Substitutions in a minibinder against a Methyloligella Hpt domain protein

The target is an Hpt domain protein from Methyloligella.

Target sequence: MPTPSDSVRRAEAAVEALSPSFRAWLGEEVQALVEACRAAETEDFSIESRQGIYLSAHTLKGQASTLGQPQIAKLAASLCRLLGHWRPSEDYRELAAEHVAAIDGVYRRNDPEIANRLAYALVQEMNRRTDALLDAPAESE

Starting binder sequence: QRRRRRGSSAAFRRFLRRRRKRMRRRFKIILKALAILLEYLKDNHGDREAIRLFIKYFLKFLKLMGSR

Modelled complex:
Amino acid sequence: MPTPSDSVRRAEAAVEALSPSFRAWLGEEVQALVEACRAAETEDFSIESRQGIYLSAHTLKGQASTLGQPQIAKLAASLCRLLGHWRPSEDYRELAAEHVAAIDGVYRRNDPEIANRLAYALVQEMNRRTDALLDAPAESE
Amino acid sequence: QRRRRRGSSAAFRRFLRRRRKRMRRRFKIILKALAILLEYLKDNHGDREAIRLFIKYFLKFLKLMGSR
């Protein structure tokens, strides 16, 4: 593969100067998710408060991989599934909050090598627990 | 137990307003990035590396805009 010219390198550097804005994009959405979850906890996960969580989770599901955090996208997708098949219970509220904490935790450990192993384990566990709740008989309500 | 229900609409409206501001700012960031790349491409229109750089970021921005 040919090496980029110095001119291309300078243009790429100019675009890369916007990287703090793109990094802030992801962090802002994670913070919005955390704030939405906090609000939901004070409202016993009302329909409106869950919609606040869903809006941020859906944005992260669609954008986090492109912004360099594919594991956050997968955690957000699991959270969207949980919210989309919501059954009011302590187990659902707790699992939703745990998804949000996992996303926040992965975001805060923004070191790709170490964080990726922890993030992968979190994705597997959150998906497993979400599958278990969604597959549980409706009569156990 | 149930928490305060009064005022949840006000808090949710504030959340939506903040969200709209973020979306507008993000669109402006994408426009700034595209302007930089277009200016470079204008000055280097025969440069295949310039074209590759533009396509790389343009596709990235399309994914971000289409994921709303």
């Amino acid at each position: 593969m040919p090496t980029p010219s110095d001119s291309v390198r300078r243009a790429e550097a100019a675009v890369e100067a916007l990287s703090p804005s793109f990094r802030a994009w992801l962090g802002e959405e994670v913070q919005a998710l955390v704030e939405a979850c906090r609000a939901a906890e004070t409202e016993d996960f009302s329909i409106e408060s869950r919609q606040g969580i869903y809006l941020s989770a859906h944005t992260l599901k669609g954008q986090a991989s492109t912004l360099g955090q594919p594991q956050i996208a997968k955690l957000a997708a699991s959270l969207c599934r949980l919210l989309g098949h919501w059954r009011p219970s302590e187990d659902y509220r707790e699992l939703a909050a745990e998804h949000v904490a996992a996303i926040d935790g992965v975001y805060r450990r923004n070191d790709p090598e170490i964080a990726n192993r922890l993030a992968y384990a979190l994705v597997q566990e959150m998906n497993r627990r979400t599958d278990a709740l969604l597959d549980a008989p409706a009569e156990s309500e | 137990q149930r928490r305060r229900r009064r005022g949840s609409s006000a808090a949710f409206r504030r959340f939506l307003r903040r969200r709209r501001k973020r979306m507008r700012r993000r669109f402006k960031i994408i426009l700034k990035a595209l302007a930089i790349l277009l200016e470079y491409l204008k000055d280097n229109h025969g440069d295949r590396e310039a074209i590759r750089l533009f396509i790389k970021y343009f596709l990235k921005f399309l994914k971000l805009m289409g994921s709303r």

Every structure and every verdict on binding here comes from computation, not from measurement.

The starting binder is the first template, the design against which a variant is compared. Its R26, in helix 1, lies against target W25 and forms salt bridges with target E28 and E29. What does R26Q do?

Result: The modelled interface improves, and this variant becomes the template. Q26 keeps the contact with target W25 and hydrogen bonds to target E29, while binder K32 gains contact with target L18. Salt bridges are lost, so a long, charged side chain may simply fit poorly among the binder's neighbouring arginines.

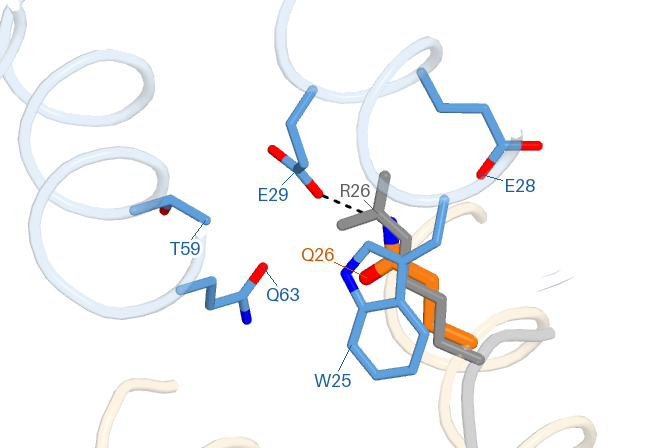
R26Q beside target W25, E28 and E29, with the old side chain gray, the new one orange and target residues blue. The close-ups each come from a single predicted structure, whose polar contacts are dashed; the text goes by what most predictions agree on, which may be fewer bonds.

Binder A33, also in helix 1, only grazes target L18. How does the larger side chain of A33L fare?

Result: The substitution is expected to hurt. L33 reaches target V15 and L18, but binder F61 loses target F22 and binder L64 loses target Q63. The added bulk may shift helix 2, where both of those binder residues sit.

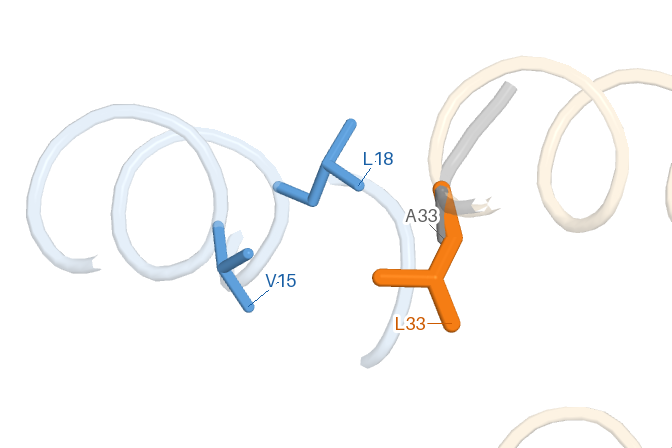
A33L with target V15 and L18.

Binder F12 rests on target E48 and Q51, binder K32 on target L18, and binder K60, in helix 2, on target T66. What follows from combining F12P, K32R and K60T?

Result: The modelled interface deteriorates sharply. R32 retains its partner, and T60 touches target W25 and hydrogen bonds to target T66, but P12 makes no lasting contact. Binder S9 also loses a hydrogen bond to target E48. Proline, which removes the aromatic ring and tends to break helices, is a plausible cause, though it is not tested alone.

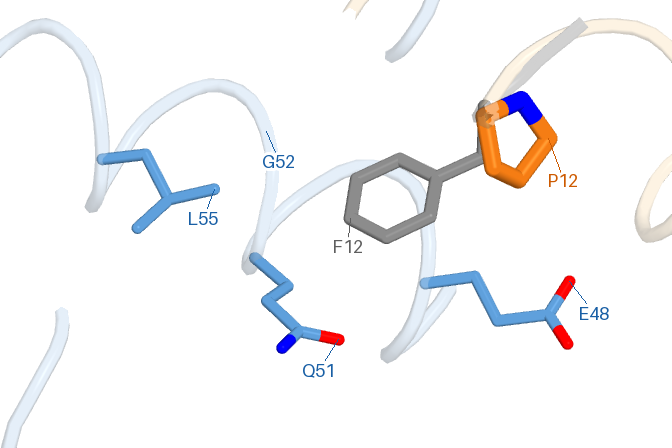
F12P near target E48, Q51, G52 and L55.

Binder R22 and R25 form salt bridges with target E29 and E28 respectively, and binder F61 touches target F22. What happens with R22E, R25Q and F61I?

Result: Predicted binding is far worse, and the binder cannot be placed reliably enough to read its contacts. Removing two positive charges and adding a negative one beside the target's glutamates probably contributes, although the lost ring at binder position 61 may matter too.

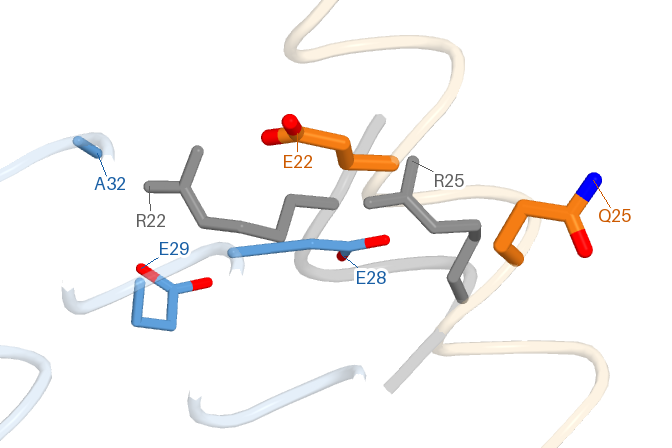
R22E and R25Q with target E28, E29 and A32.

Binder I29, in helix 1, sits against target S21 and F22. What is the effect of an aromatic side chain here, I29Y?

Result: This is expected to hurt considerably. Y29 keeps target S21 but loses target F22, and binder K32 parts from target L18. The long, polar-tipped ring seems unable to reproduce the compact hydrophobic fit of isoleucine.

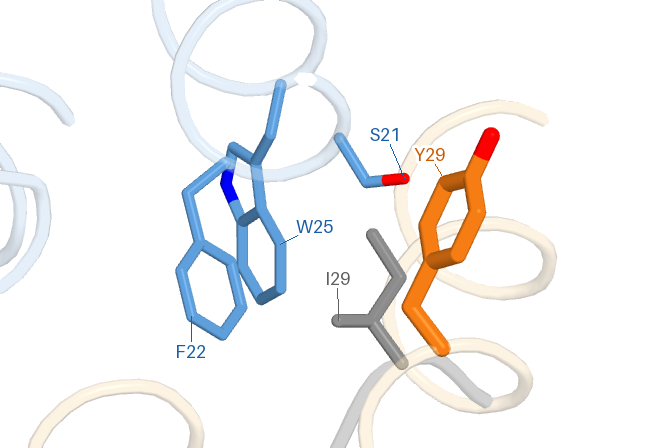
I29Y beside target S21, F22 and W25.

Early in helix 1, binder S9 hydrogen bonds to target E48 and binder F12 covers target E48 and Q51. Further along, binder R25 pairs with target E28. How does a variant with S9A, F12I and R25Q compare?

Result: The prediction is much poorer, with no dependable binding geometry. A hydroxyl, an aromatic ring and a charge disappear together, so their effects cannot be separated. Both variants that replace F12 do badly, but so do both that carry R25Q.

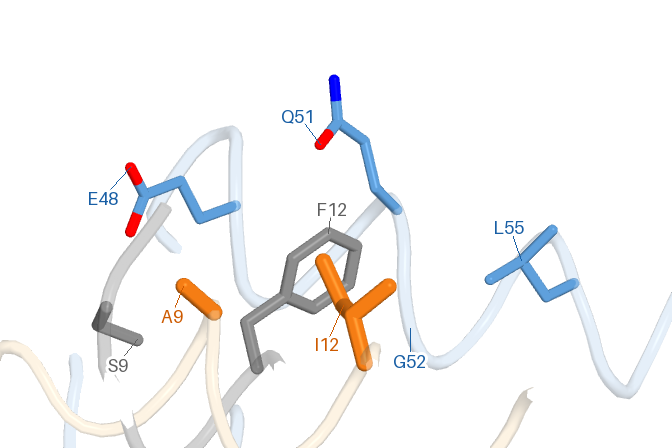
F12I and S9A near target E48 and Q51.

Binder I29 touches target S21 and F22. From helix 2, binder F61 also meets target F22, and binder K60 meets target T66. What do I29S, K60L and F61Y do together?

Result: The modelled interface deteriorates greatly. L60 spreads over target F22, W25, Q63, T66 and L67, but S29 touches target W25 instead of its old partners and Y61 has no stable contact. The leucine's new packing apparently cannot make up for losing two hydrophobic side chains around target F22, though no single substitution can be blamed.

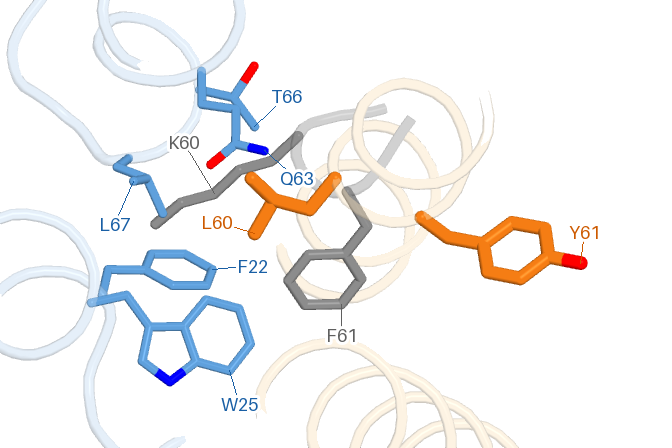
K60L and F61Y with target F22, W25, Q63, T66 and L67, the old binder superimposed on the new pose.

Binder Q26 leans on target W25 and hydrogen bonds to target E29. What if Q26M makes this position nonpolar?

Result: Predicted binding is about the same, and the template keeps Q26. M26 trades the hydrogen bond for packing against target F22, W25 and L67, while binder I30 and L64 lose target W25. This suggests that the earlier gain owes more to removing arginine than to glutamine's particular hydrogen bond.

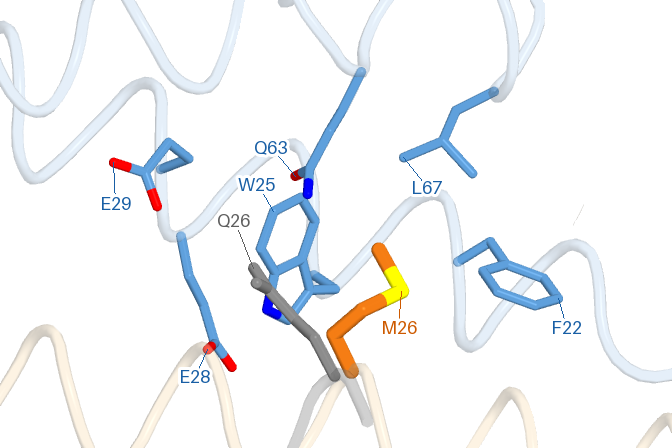
Q26M among target F22, W25, E29 and L67.

Late in helix 1, binder Y40 contacts target V8 and A11. Binder D43 nearby and binder E49 in helix 2 have no consistent partner on the target. What comes of Y40L, D43R and E49K?

Result: Together they are expected to help, and all three join R26Q in the template. L40 fits against target S7, V8 and A11, K49 reaches target V8, and R43 remains without a steady partner. Binder I36 adds contacts with target A11 and V15. Leucine may let the helices sit closer, and the charge reversals may suit a target helix bearing E12 and E16, but the credit belongs to the set.

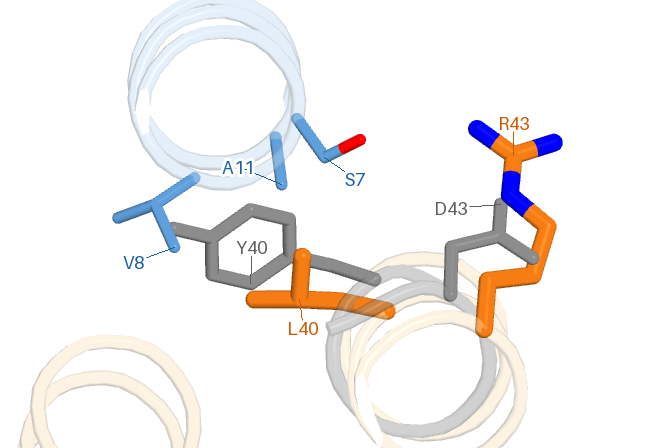
Y40L and D43R with target S7, V8 and A11.

In the new template, binder K60 still lies against target T66. How does K60F fare?

Result: The modelled interface deteriorates. F60 keeps target T66 and adds target F22, and the backbone of binder L64 gains a hydrogen bond to target Q63. These contacts do not explain the decline.

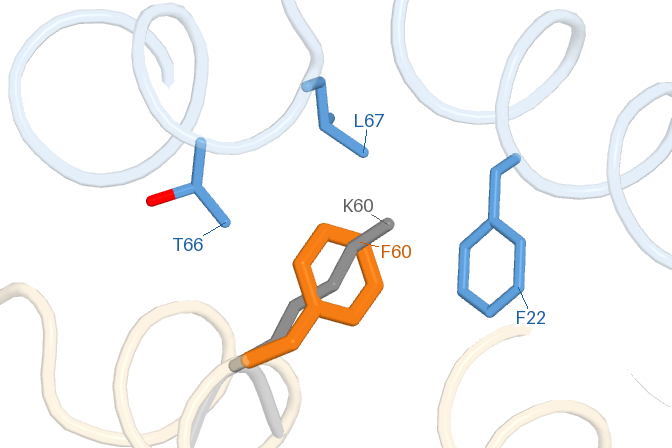
K60F beside target F22, T66 and L67.

Binder Q26 contacts target W25 and E29, binder I29 contacts target S21 and F22, and binder L53, in helix 2, contacts target A11 and E12. What happens when the reversion Q26R comes with I29A and L53V?

Result: The combination is expected to hurt. R26 recovers its salt bridges, but A29 touches only target W25, and V53 exchanges target A11 for target V8. Arginine is already known to be less favored here in the starting design, and the two smaller side chains may also loosen the packing.

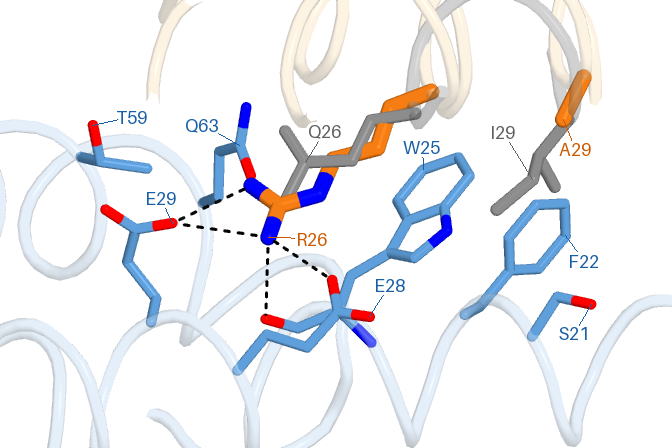
Q26R and I29A with target S21, F22, W25, E28 and E29.

Binder R22 lies along target E28 and E29, forming a salt bridge with the latter. What does R22D do by itself?

Result: Predicted binding falls steeply. D22 loses the salt bridge and puts a negative charge near target E28, while binder F12 comes away from target E48 and Q51. Repulsion from this acidic patch is the likely reason, which also fits the variant containing R22E.

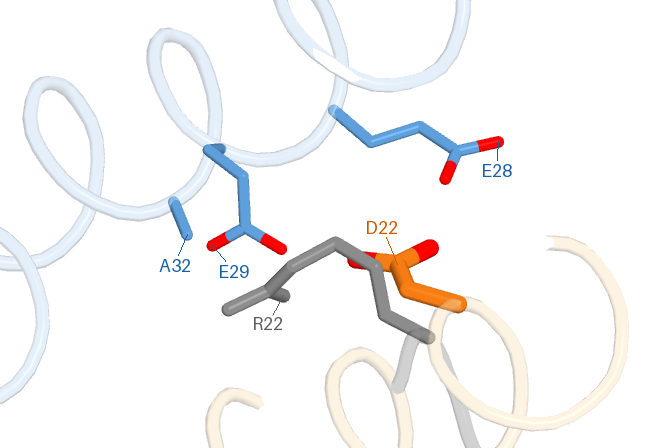
R22D facing target E28, E29 and A32.

Binder I36 nestles against target A11, A14 and V15, binder L37 touches target V15, and binder K63, in helix 2, just brushes target G62 and T66. How do I36M, L37Y and K63Q compare with the template?

Result: The modelled interface is far poorer. Q63 of the binder hydrogen bonds to target T66 and the backbone of target G62, and Y37 keeps target V15. M36, however, leaves target A11 and V15 for target L18, retaining target A14. That displaced packing may outweigh the new hydrogen bonds.

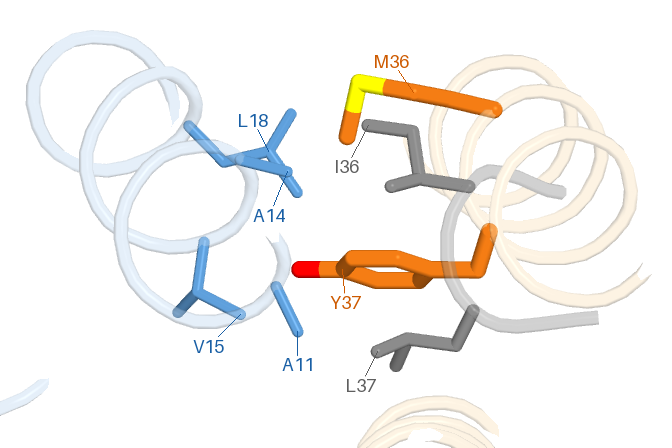
I36M and L37Y with target A11, A14, V15 and L18.

Binder S8 hydrogen bonds to target E48, binder Q26 meets target W25 and E29, and the binder's terminal R68 has no settled contact. What is the effect of S8L, Q26H and R68L?

Result: The prediction is essentially unchanged, so the template stays. H26 hydrogen bonds to target W25 and E28, and L68 reaches target W25. L8 hardly meets target E48, but binder S9 takes over the hydrogen bonding there. Gains and losses may cancel, and position 26 again appears to accept a replacement other than arginine.

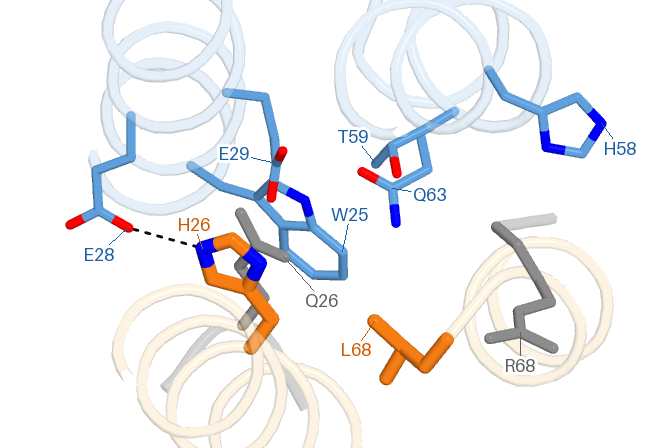
Q26H and R68L near target W25, E28 and E29.

Binder I30 rests on target W25. Binder N44, in the loop between the helices, skims target P4 and S7, and binder S67, in the tail, touches target G62. What do I30M, N44H and S67N bring?

Result: They are expected to hurt. M30 keeps target W25, H44 sits against target P4 and S7 with a hydrogen bond to the serine, and N67 hydrogen bonds to the backbone of target G62. Binder L53 loses target A11, but the contacts offer no clear explanation.

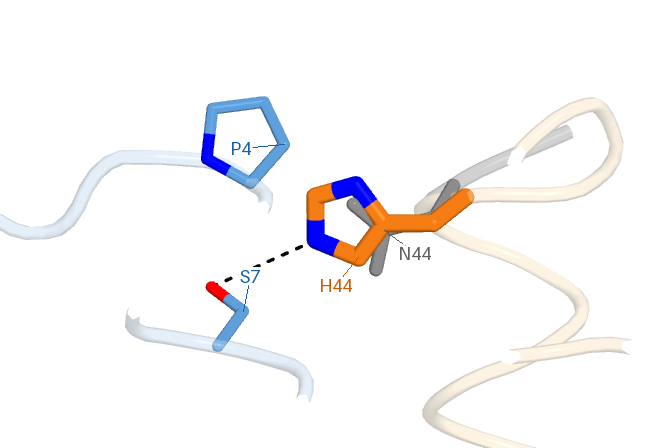
N44H with target P4 and S7.

Binder K49 touches target V8. What happens when K49S shortens it and removes its charge?

Result: The modelled interface holds steady, and the template keeps K49. S49 still contacts target V8, so the earlier gain from three substitutions probably does not depend on a positive charge here, although removing the glutamate may have mattered.

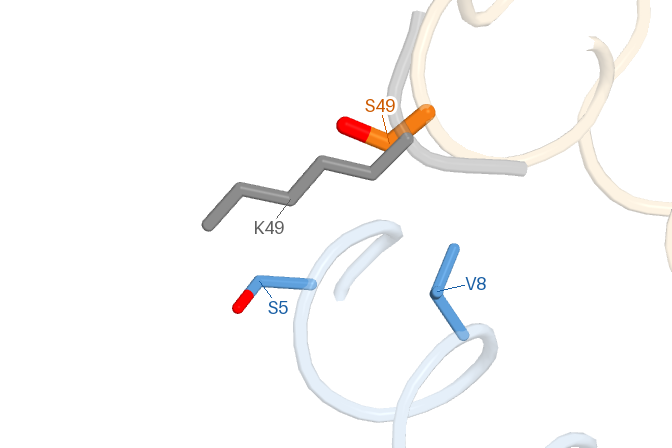
K49S beside target S5 and V8.

Binder I36 fits against target A11, A14 and V15. What does I36M do without L37Y and K63Q?

Result: Alone, it is expected to hurt severely. M36 again touches only target A14 and L18, while binder I29, K32 and L40 lose target F22, L18 and S7 respectively. This substitution is therefore enough to cause a large decline like that of the combined variant. Branched isoleucine probably seats the helix in a way that long, flexible methionine cannot.

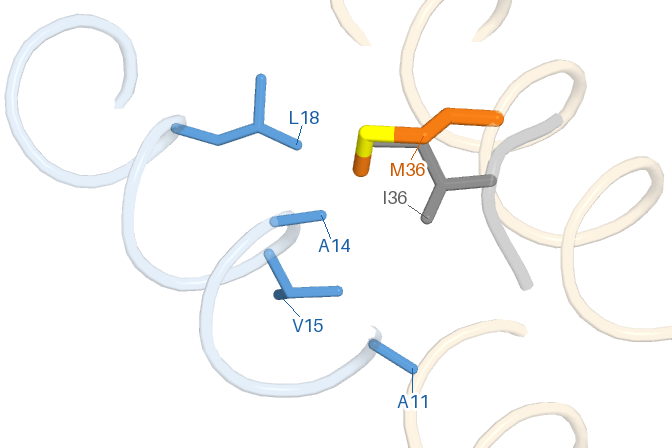
I36M with target A11, A14, V15 and L18.

The best design overall carries R26Q, Y40L, D43R and E49K. Its interface is modelled with confidence, and its predicted binding is far better than that of the starting binder.

Final binder sequence: QRRRRRGSSAAFRRFLRRRRKRMRRQFKIILKALAILLELLKRNHGDRKAIRLFIKYFLKFLKLMGSR

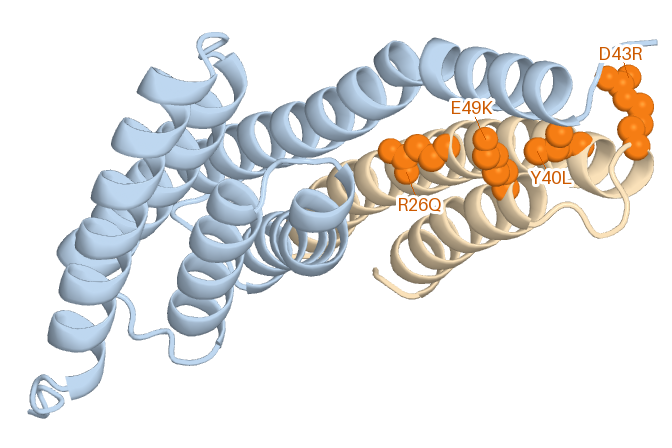
The final complex, with the target pale blue, the binder pale orange and side chains that differ from the start as orange spheres.

The predictions favor a binder whose first helix matches the changing chemistry of the target surface. The clearest preferences are for a positive side chain at binder position 22, facing target E28 and E29, and for compact, branched hydrophobic residues at binder positions 29, against target S21 and F22, and 36, against target A11, A14 and V15. At binder position 26, beside target W25, glutamine is preferred to arginine, with methionine and apparently histidine doing about as well as glutamine. Binder L40, R43 and K49 are favored as a group, though serine also serves at 49. The binder's aromatic F12 and F61 and its charged R25 look worth keeping, on the weaker evidence of combined substitutions.

The predictions disfavor an acidic residue at binder position 22, tyrosine at 29, leucine at 33, methionine at 36 and phenylalanine at 60, and probably also proline at 12 and small residues at 29. Preserving the existing fit is generally expected to serve better than adding bulk for extra contacts.